Interviewer: What surface does this binder cover?

Designer: A patch of helices and neighbouring strands on a RelE/StbE family addiction module toxin from Hyphomicrobiales. The structures and binding effects here are all model predictions, so experiments might show otherwise.

Interviewer: The target reads: MWTIRVEKRALKDISRLQRSDQRRILDFLENRLAQRDNPRELGEALTGPLAGLWKYRVGSFRILTRIDDSAIAIWVVQVGDRREVYR

The starting minibinder, 84 residues long, reads: MKNYENMTPEEVLKSATGISIEDLKEGKYKAELLGPSDGKDEPVFIALVSVEEPDSAVLIKVTKEQGEEIIKITEEAEKKLEEQ

Backbone model:
């Protein structure tokens, strides 16, 4: 079972969302992503300047993470609408 | 591993995050409640923000009862440190 860690930027991203969207994202992180043996299976590896990050879709939102296998931790680095995350 | 719903607050904290209850009692974390709090919403989500490294938080899913105990402990620790 993985620990979800949230960087300050991502915590602000989540806190700004409407409560229903917050719930959907938090449910995904804790109920699906953290419970998976290999969380990479639910997402897409990014390349180029974003190499080392993994992207996940929750409705219209995108969640960017960094996975630390040694600490068994998933670091959430950014959350936003698909148009905002790529800026 | 058993359902988190049957764990003590100490057990769910350590199982989900690796954080000990003693760390909370020493004031190493602040708790932030996430999502709606209308008294019937379970599970509850809490972000534990490290006091020494506030650039990140650890997210946990708990029952209402577990969450109330965790928040209580962090608030008591914060108050105790202010009195010193």
């Amino acid at each position: 079972m993985w620990t979800i860690r949230v960087e300050k930027r991502a915590l602000k991203d989540i806190s700004r969302l409407q409560r229903s969207d917050q719930r959907r994202i938090l449910d995904f992180l804790e109920n699906r992503l953290a419970q998976r043996d290999n969380p990479r299976e639910l997402g897409e590896a990014l390349t180029g300047p974003l190499a080392g990050l993994w992207k996940y879709r929750v409705g219209s939102f995108r969640i960017l993470t960094r996975i630390d296998d040694s600490a068994i931790a998933i670091w959430v680095v950014q959350v936003g609408d698909r148009r905002e995350v790529y800026r | 591993m058993k359902n988190y719903e049957n764990m003590t607050p100490e057990e769910v904290l350590k199982s989900a995050t690796g954080i000990s209850i003693e760390d909370l009692k020493e004031g190493k974390y602040k708790a932030e409640l996430l999502g709606p709090s209308d008294g019937k919403d379970e599970p509850v989500f809490i972000a534990l923000v490290s006091v020494e490294e506030p650039d990140s938080a650890v997210l946990i899913k708990v029952t209402k009862e577990q969450g109330e105990e965790i928040i209580k402990i962090t608030e008591e620790a914060e108050k105790k440190l202010e009195e010193q």

How do they meet?

Designer: The binder's third strand pairs with a target strand, backbone to backbone. Alongside it, binder Leu34, Phe45 and Leu59 lie against the target's helices.

Interviewer: The first candidate puts lysine in place of the binder's Phe45. What happens?

Designer: The swap is predicted to be harmful. Phenylalanine rests on target Leu26, Asp27 and Glu30, whereas with lysine the model cannot place the binder reliably. A positive charge apparently cannot replace the ring, even beside acidic residues.

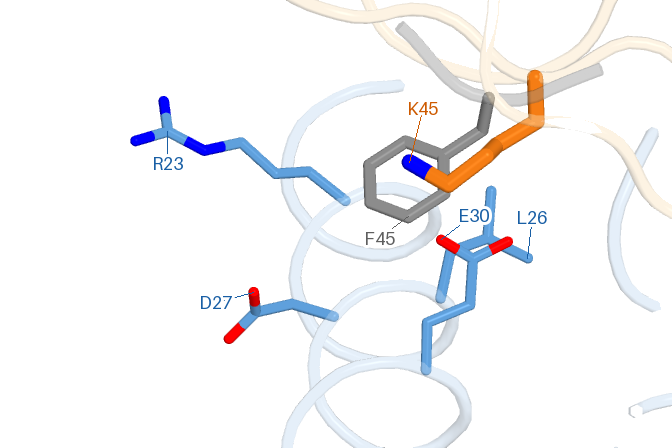
Lysine in place of Phe45 near target Arg23, Leu26, Asp27 and Glu30, with the old side chain gray, the new one orange and target residues blue. Throughout, dashed lines are the polar contacts of just the one model drawn; only those that persist from model to model count as bonds in the text.

Interviewer: And tyrosine in place of Phe45?

Designer: The modelled interaction gets stronger, making this the current lead. The ring still covers target Leu26 and Glu30 and now meets Arg23, while the residue hydrogen-bonds to Asp27. A ring tipped with a hydroxyl seems to suit this partly greasy, partly polar patch.

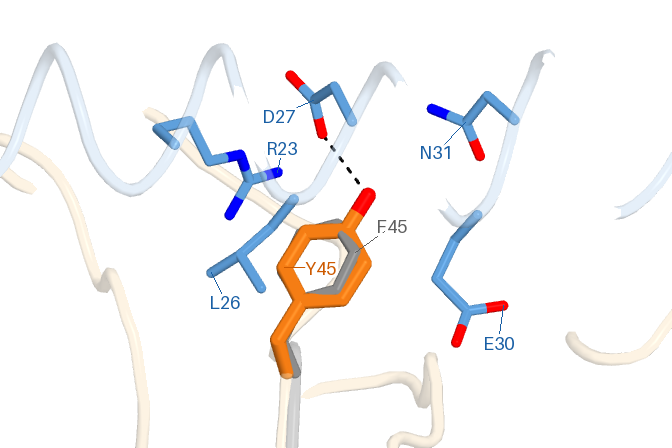
Tyrosine in place of Phe45, with target Arg23, Leu26, Asp27, Glu30 and Asn31.

Interviewer: What about leucine in place of Glu32, together with arginine in place of Pro36?

Designer: The pair is predicted to be helpful, and both carry forward. Glu32 only grazes target Leu11 and Ser15, but leucine settles against Leu11, a hydrophobic match. Arg36, like the proline, just brushes target Arg19. Binder Glu42 also trades a backbone hydrogen bond to target Arg23 for a salt bridge. Neither swap can take sole credit.

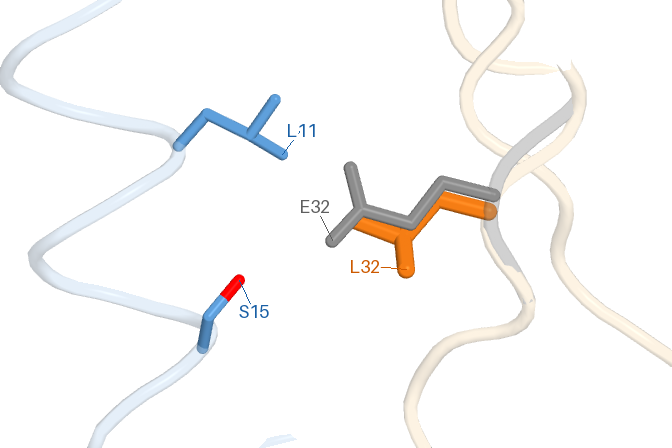
Leucine in place of Glu32, with target Leu11 and Ser15.

Interviewer: Threonine in place of Ala57?

Designer: It is predicted to be harmless but no improvement, so alanine stays. Threonine keeps the backbone hydrogen bond to target Val6 and adds packing there. That may be offset by binder Asp55 losing its bond to target Lys8, and binder Ser56 leaving target Trp75.

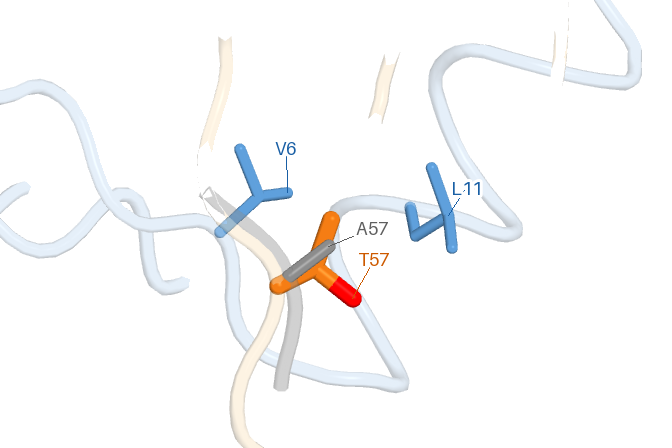
Threonine in place of Ala57, with target Val6 and Leu11.

Interviewer: Suppose phenylalanine goes back in place of Tyr45?

Designer: By the model, that candidate is far less likely to bind. The ring still lies on target Arg23, Leu26, Asp27 and Glu30, but the current lead's hydrogen bonds from this position to Asp27 and Asn31 vanish. That points to the hydroxyl as tyrosine's advantage.

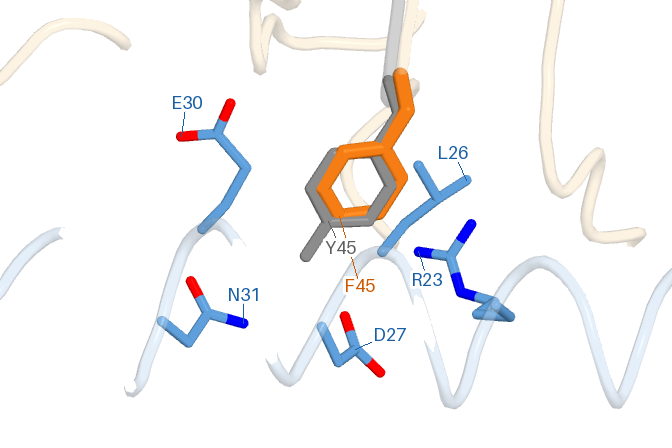
Phenylalanine in place of Tyr45, with target Arg23, Leu26, Asp27, Glu30 and Asn31.

Interviewer: How does proline in place of Asp38 fare?

Designer: The modelled interaction gets much weaker. Aspartate only skims target Arg19 and proline makes no lasting contact, which hardly explains so large an effect. Proline's rigid backbone may distort this binder loop.

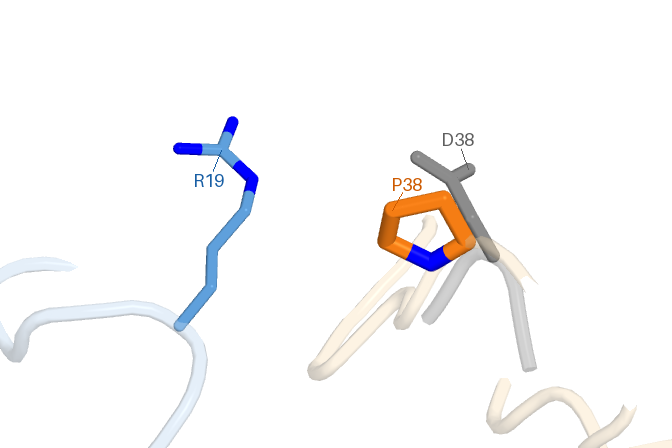
Proline in place of Asp38, with target Arg19.

Interviewer: Serine in place of Thr17?

Designer: This candidate is more likely to bind, by the model, and becomes the current lead. Neither residue, in the binder's first helix, touches the target consistently, and binder Pro43 loses its packing against target Arg23. The contacts leave the gain unexplained.

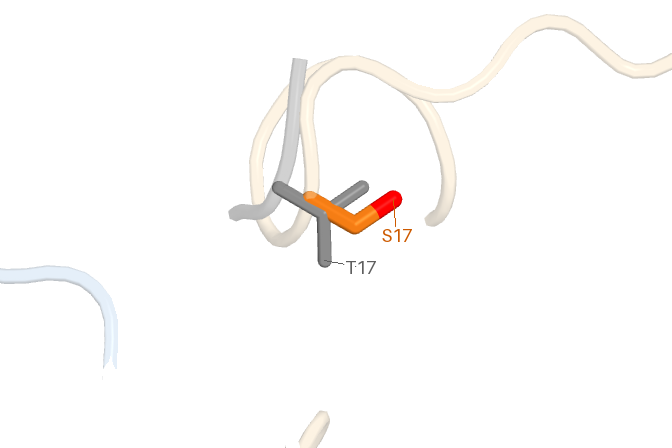
Serine in place of Thr17, with no target residue near enough to draw.

Interviewer: What of valine in place of Tyr45, plus tyrosine in place of Ser56?

Designer: Together they are predicted to be very harmful. In the current lead, Tyr45 grips a target helix and Ser56 rests on target Trp75; with the swaps, no dependable bound arrangement emerges. Losing the ring and hydroxyl at 45 is a plausible cause, though bulk at 56 may contribute.

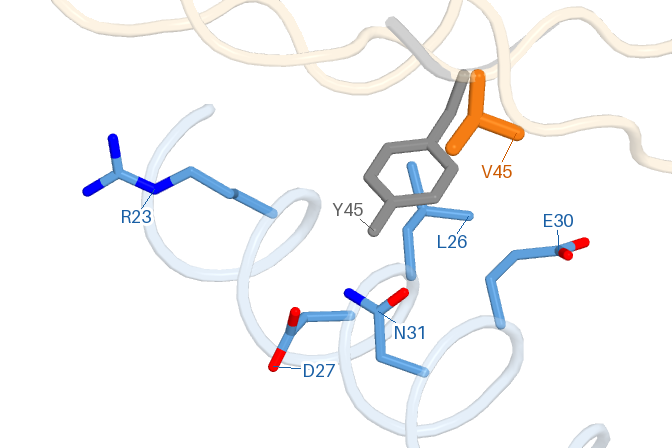
Valine in place of Tyr45, with target Arg23, Leu26, Asp27, Glu30 and Asn31.

Interviewer: And valine in place of Pro43?

Designer: That weakens the modelled interaction. The backbone hydrogen bond to target Arg23 survives, but binder Glu42 loses its salt bridge to that arginine. Proline may hold the loop so that its acidic neighbour faces the positive charge.

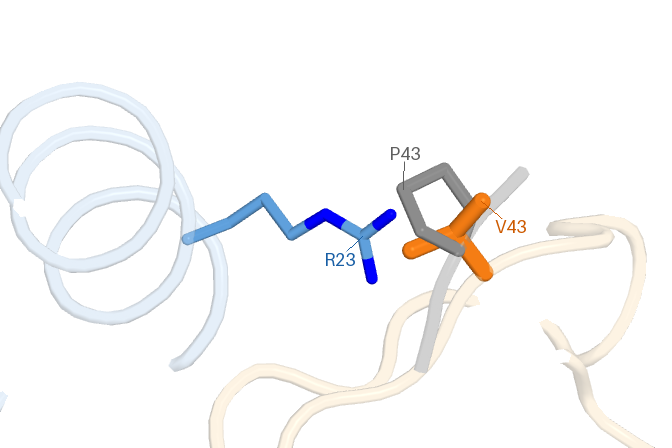
Valine in place of Pro43, with target Arg23.

Interviewer: Leucine in place of Asp55, with alanine in place of Ile60?

Designer: Binding becomes far less likely, by the model. Position 55 keeps its backbone bond to target Lys8, and position 60 still only grazes target Glu30. The losses lie elsewhere: binder Tyr45 gives up its packing on target Asp27 and its bond to Asn31, and binder Arg36 no longer rests against target Arg19 as it does in the current lead. Either swap might shift how the binder sits.

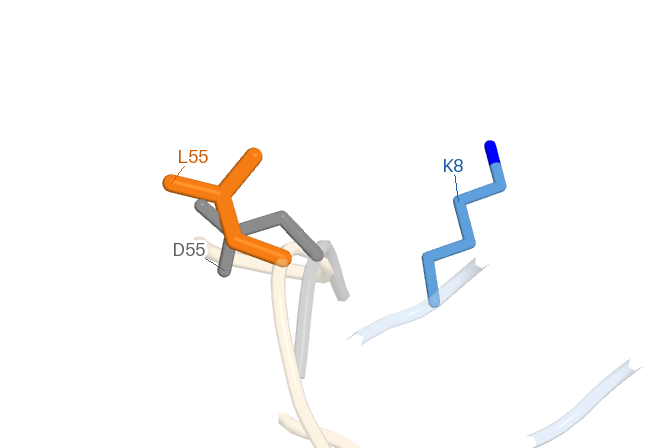
Leucine in place of Asp55, with target Lys8.

Interviewer: What does aspartate in place of Asn6 do?

Designer: The modelled interaction is about the same, so the current lead stands. Neither residue at this loop position holds a target contact. Binder Arg36 loses its packing on target Arg19 here too, suggesting that contact is dispensable.

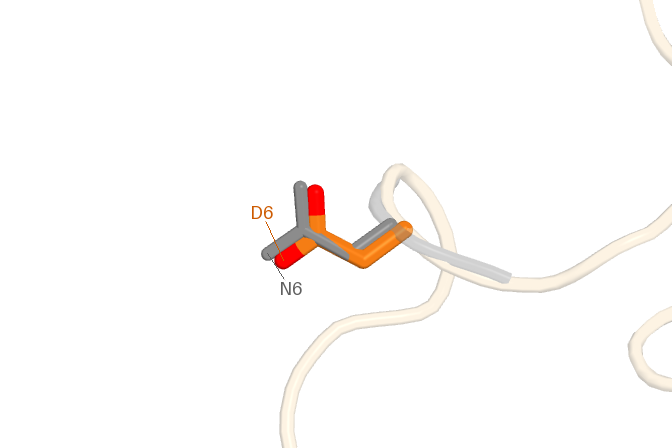
Aspartate in place of Asn6, with no target residue within drawing range.

Interviewer: Glutamate in place of Ser15, along with leucine in place of Ile21?

Designer: The combination is predicted to be harmless, without a gain, and is not kept. Both sit in binder helices and have no stable contact with the target before or after.

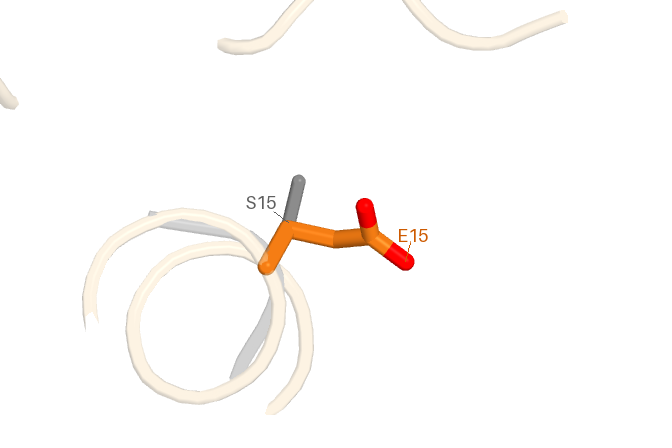
Glutamate in place of Ser15, with no target residue close enough to show.

Interviewer: How about lysine in place of Glu52?

Designer: By the model, binding is about as likely as before, and glutamate stays. Neither side chain engages the target from this loop, which probably explains why reversing the charge matters so little.

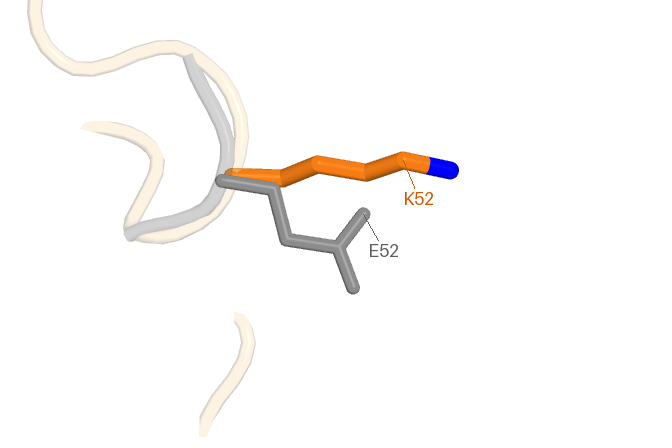
Lysine in place of Glu52, with no target residue near enough to appear.

Interviewer: Phenylalanine in place of Ala57?

Designer: That swap is predicted to be very harmful. The backbone bond to target Val6 persists, and both the new ring and binder Leu34 gain contact with target Leu11, while binder Arg36 loses its packing on target Arg19. Since threonine is tolerated, the ring may simply be too bulky beside the paired strands. Added contact need not mean a better fit.

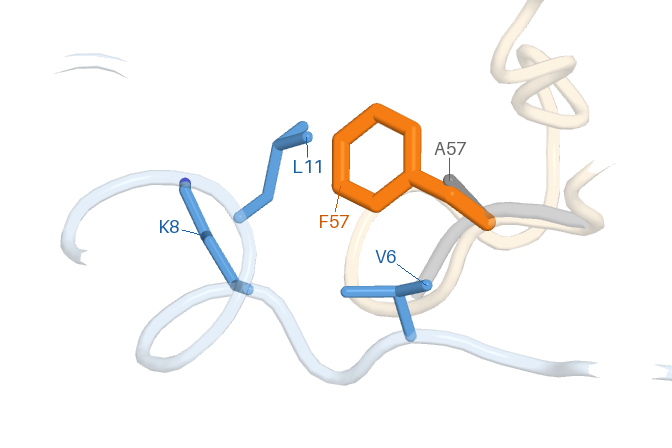
Phenylalanine in place of Ala57, with target Val6, Lys8 and Leu11.

Interviewer: And phenylalanine in place of Tyr45, now that the binder carries Ser17?

Designer: Again the modelled interaction gets much weaker. The ring's packing remains, but its hydrogen bonds to target Asp27 and Asn31 go. A new contact between binder Ser37 and target Arg23 evidently does not compensate.

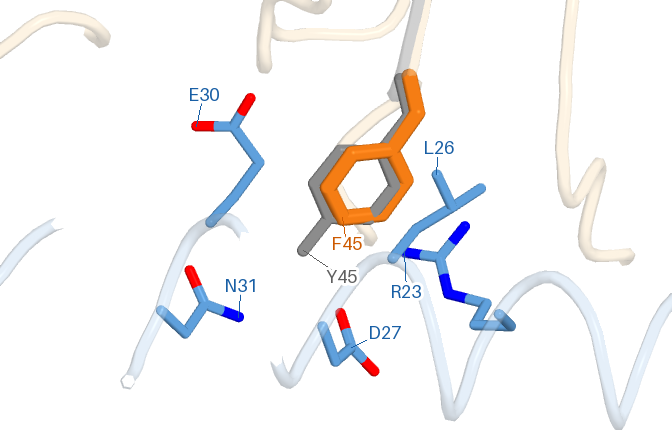
Phenylalanine in place of Tyr45, beside target Arg23, Leu26, Asp27, Glu30 and Asn31.

Interviewer: What happens with methionine in place of Leu59?

Designer: The model makes this candidate less likely to bind. Leucine nestles among target Ile4, Leu26, Leu29 and Glu30. Methionine keeps the backbone bond to target Ile4 and the packing on Ile4 and Leu26, but exchanges Leu29 and Glu30 for Val6. Binder Arg36 also slips off target Arg19. Branched leucine probably fills this hollow better than a flexible, unbranched chain.

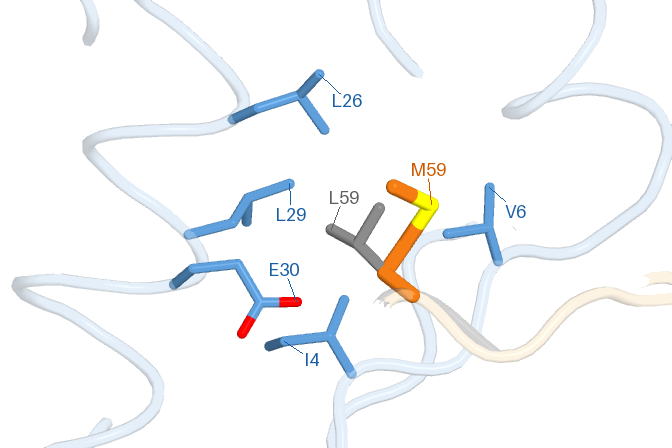
Methionine in place of Leu59, with target Ile4, Val6, Leu26, Leu29 and Glu30.

Interviewer: Tyrosine in place of Leu59?

Designer: It is predicted to be severely harmful. Leucine bridges the target's strand and helix, while with tyrosine the model finds no trustworthy placement for the binder. A large ring with a polar tip likely fits poorly in this mostly hydrophobic space.

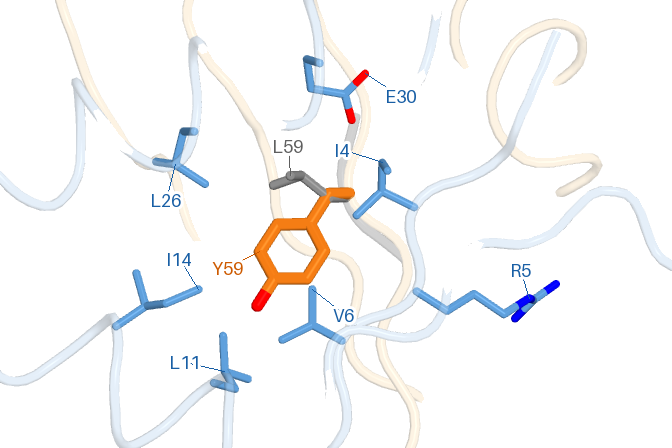
Tyrosine in place of Leu59, laid onto the earlier design's pose, with target residues including Ile4, Val6, Leu26 and Glu30.

Interviewer: Which design comes out best overall?

Designer: The one carrying Ser17, Leu32, Arg36 and Tyr45. By the model it is far more likely to bind than the starting design, and its interface is predicted with confidence. Its sequence is: MKNYENMTPEEVLKSASGISIEDLKEGKYKALLLGRSDGKDEPVYIALVSVEEPDSAVLIKVTKEQGEEIIKITEEAEKKLEEQ

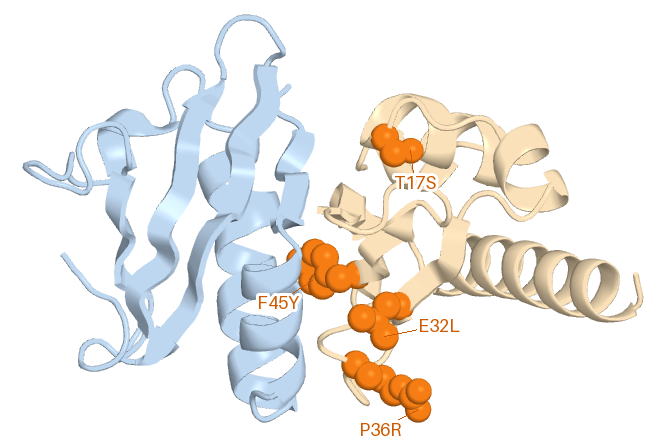
The whole final complex, with the target pale blue, the binder pale orange and side chains that differ from the start as orange spheres.

Interviewer: So what does this target want from a binder?

Designer: The predictions favor tyrosine at binder position 45, its ring over target Leu26 and its hydroxyl available to Asp27 and Asn31. They favor backbone pairing from binder positions 55, 57 and 59 to target Lys8, Val6 and Ile4, with a small side chain at 57 and leucine at 59. They also favor the binder loop with Asp38 and Pro43 intact, where Glu42 can reach target Arg23. Binder Leu32, against target Leu11, and Arg36 are supported only as a pair, and Ser17 helps for no visible reason.

The swaps to avoid, by the model, are those that remove the ring or hydroxyl at 45, put an aromatic ring at 57 or 59 or methionine at 59, add proline at 38, put valine at 43, or combine leucine at 55 with alanine at 60.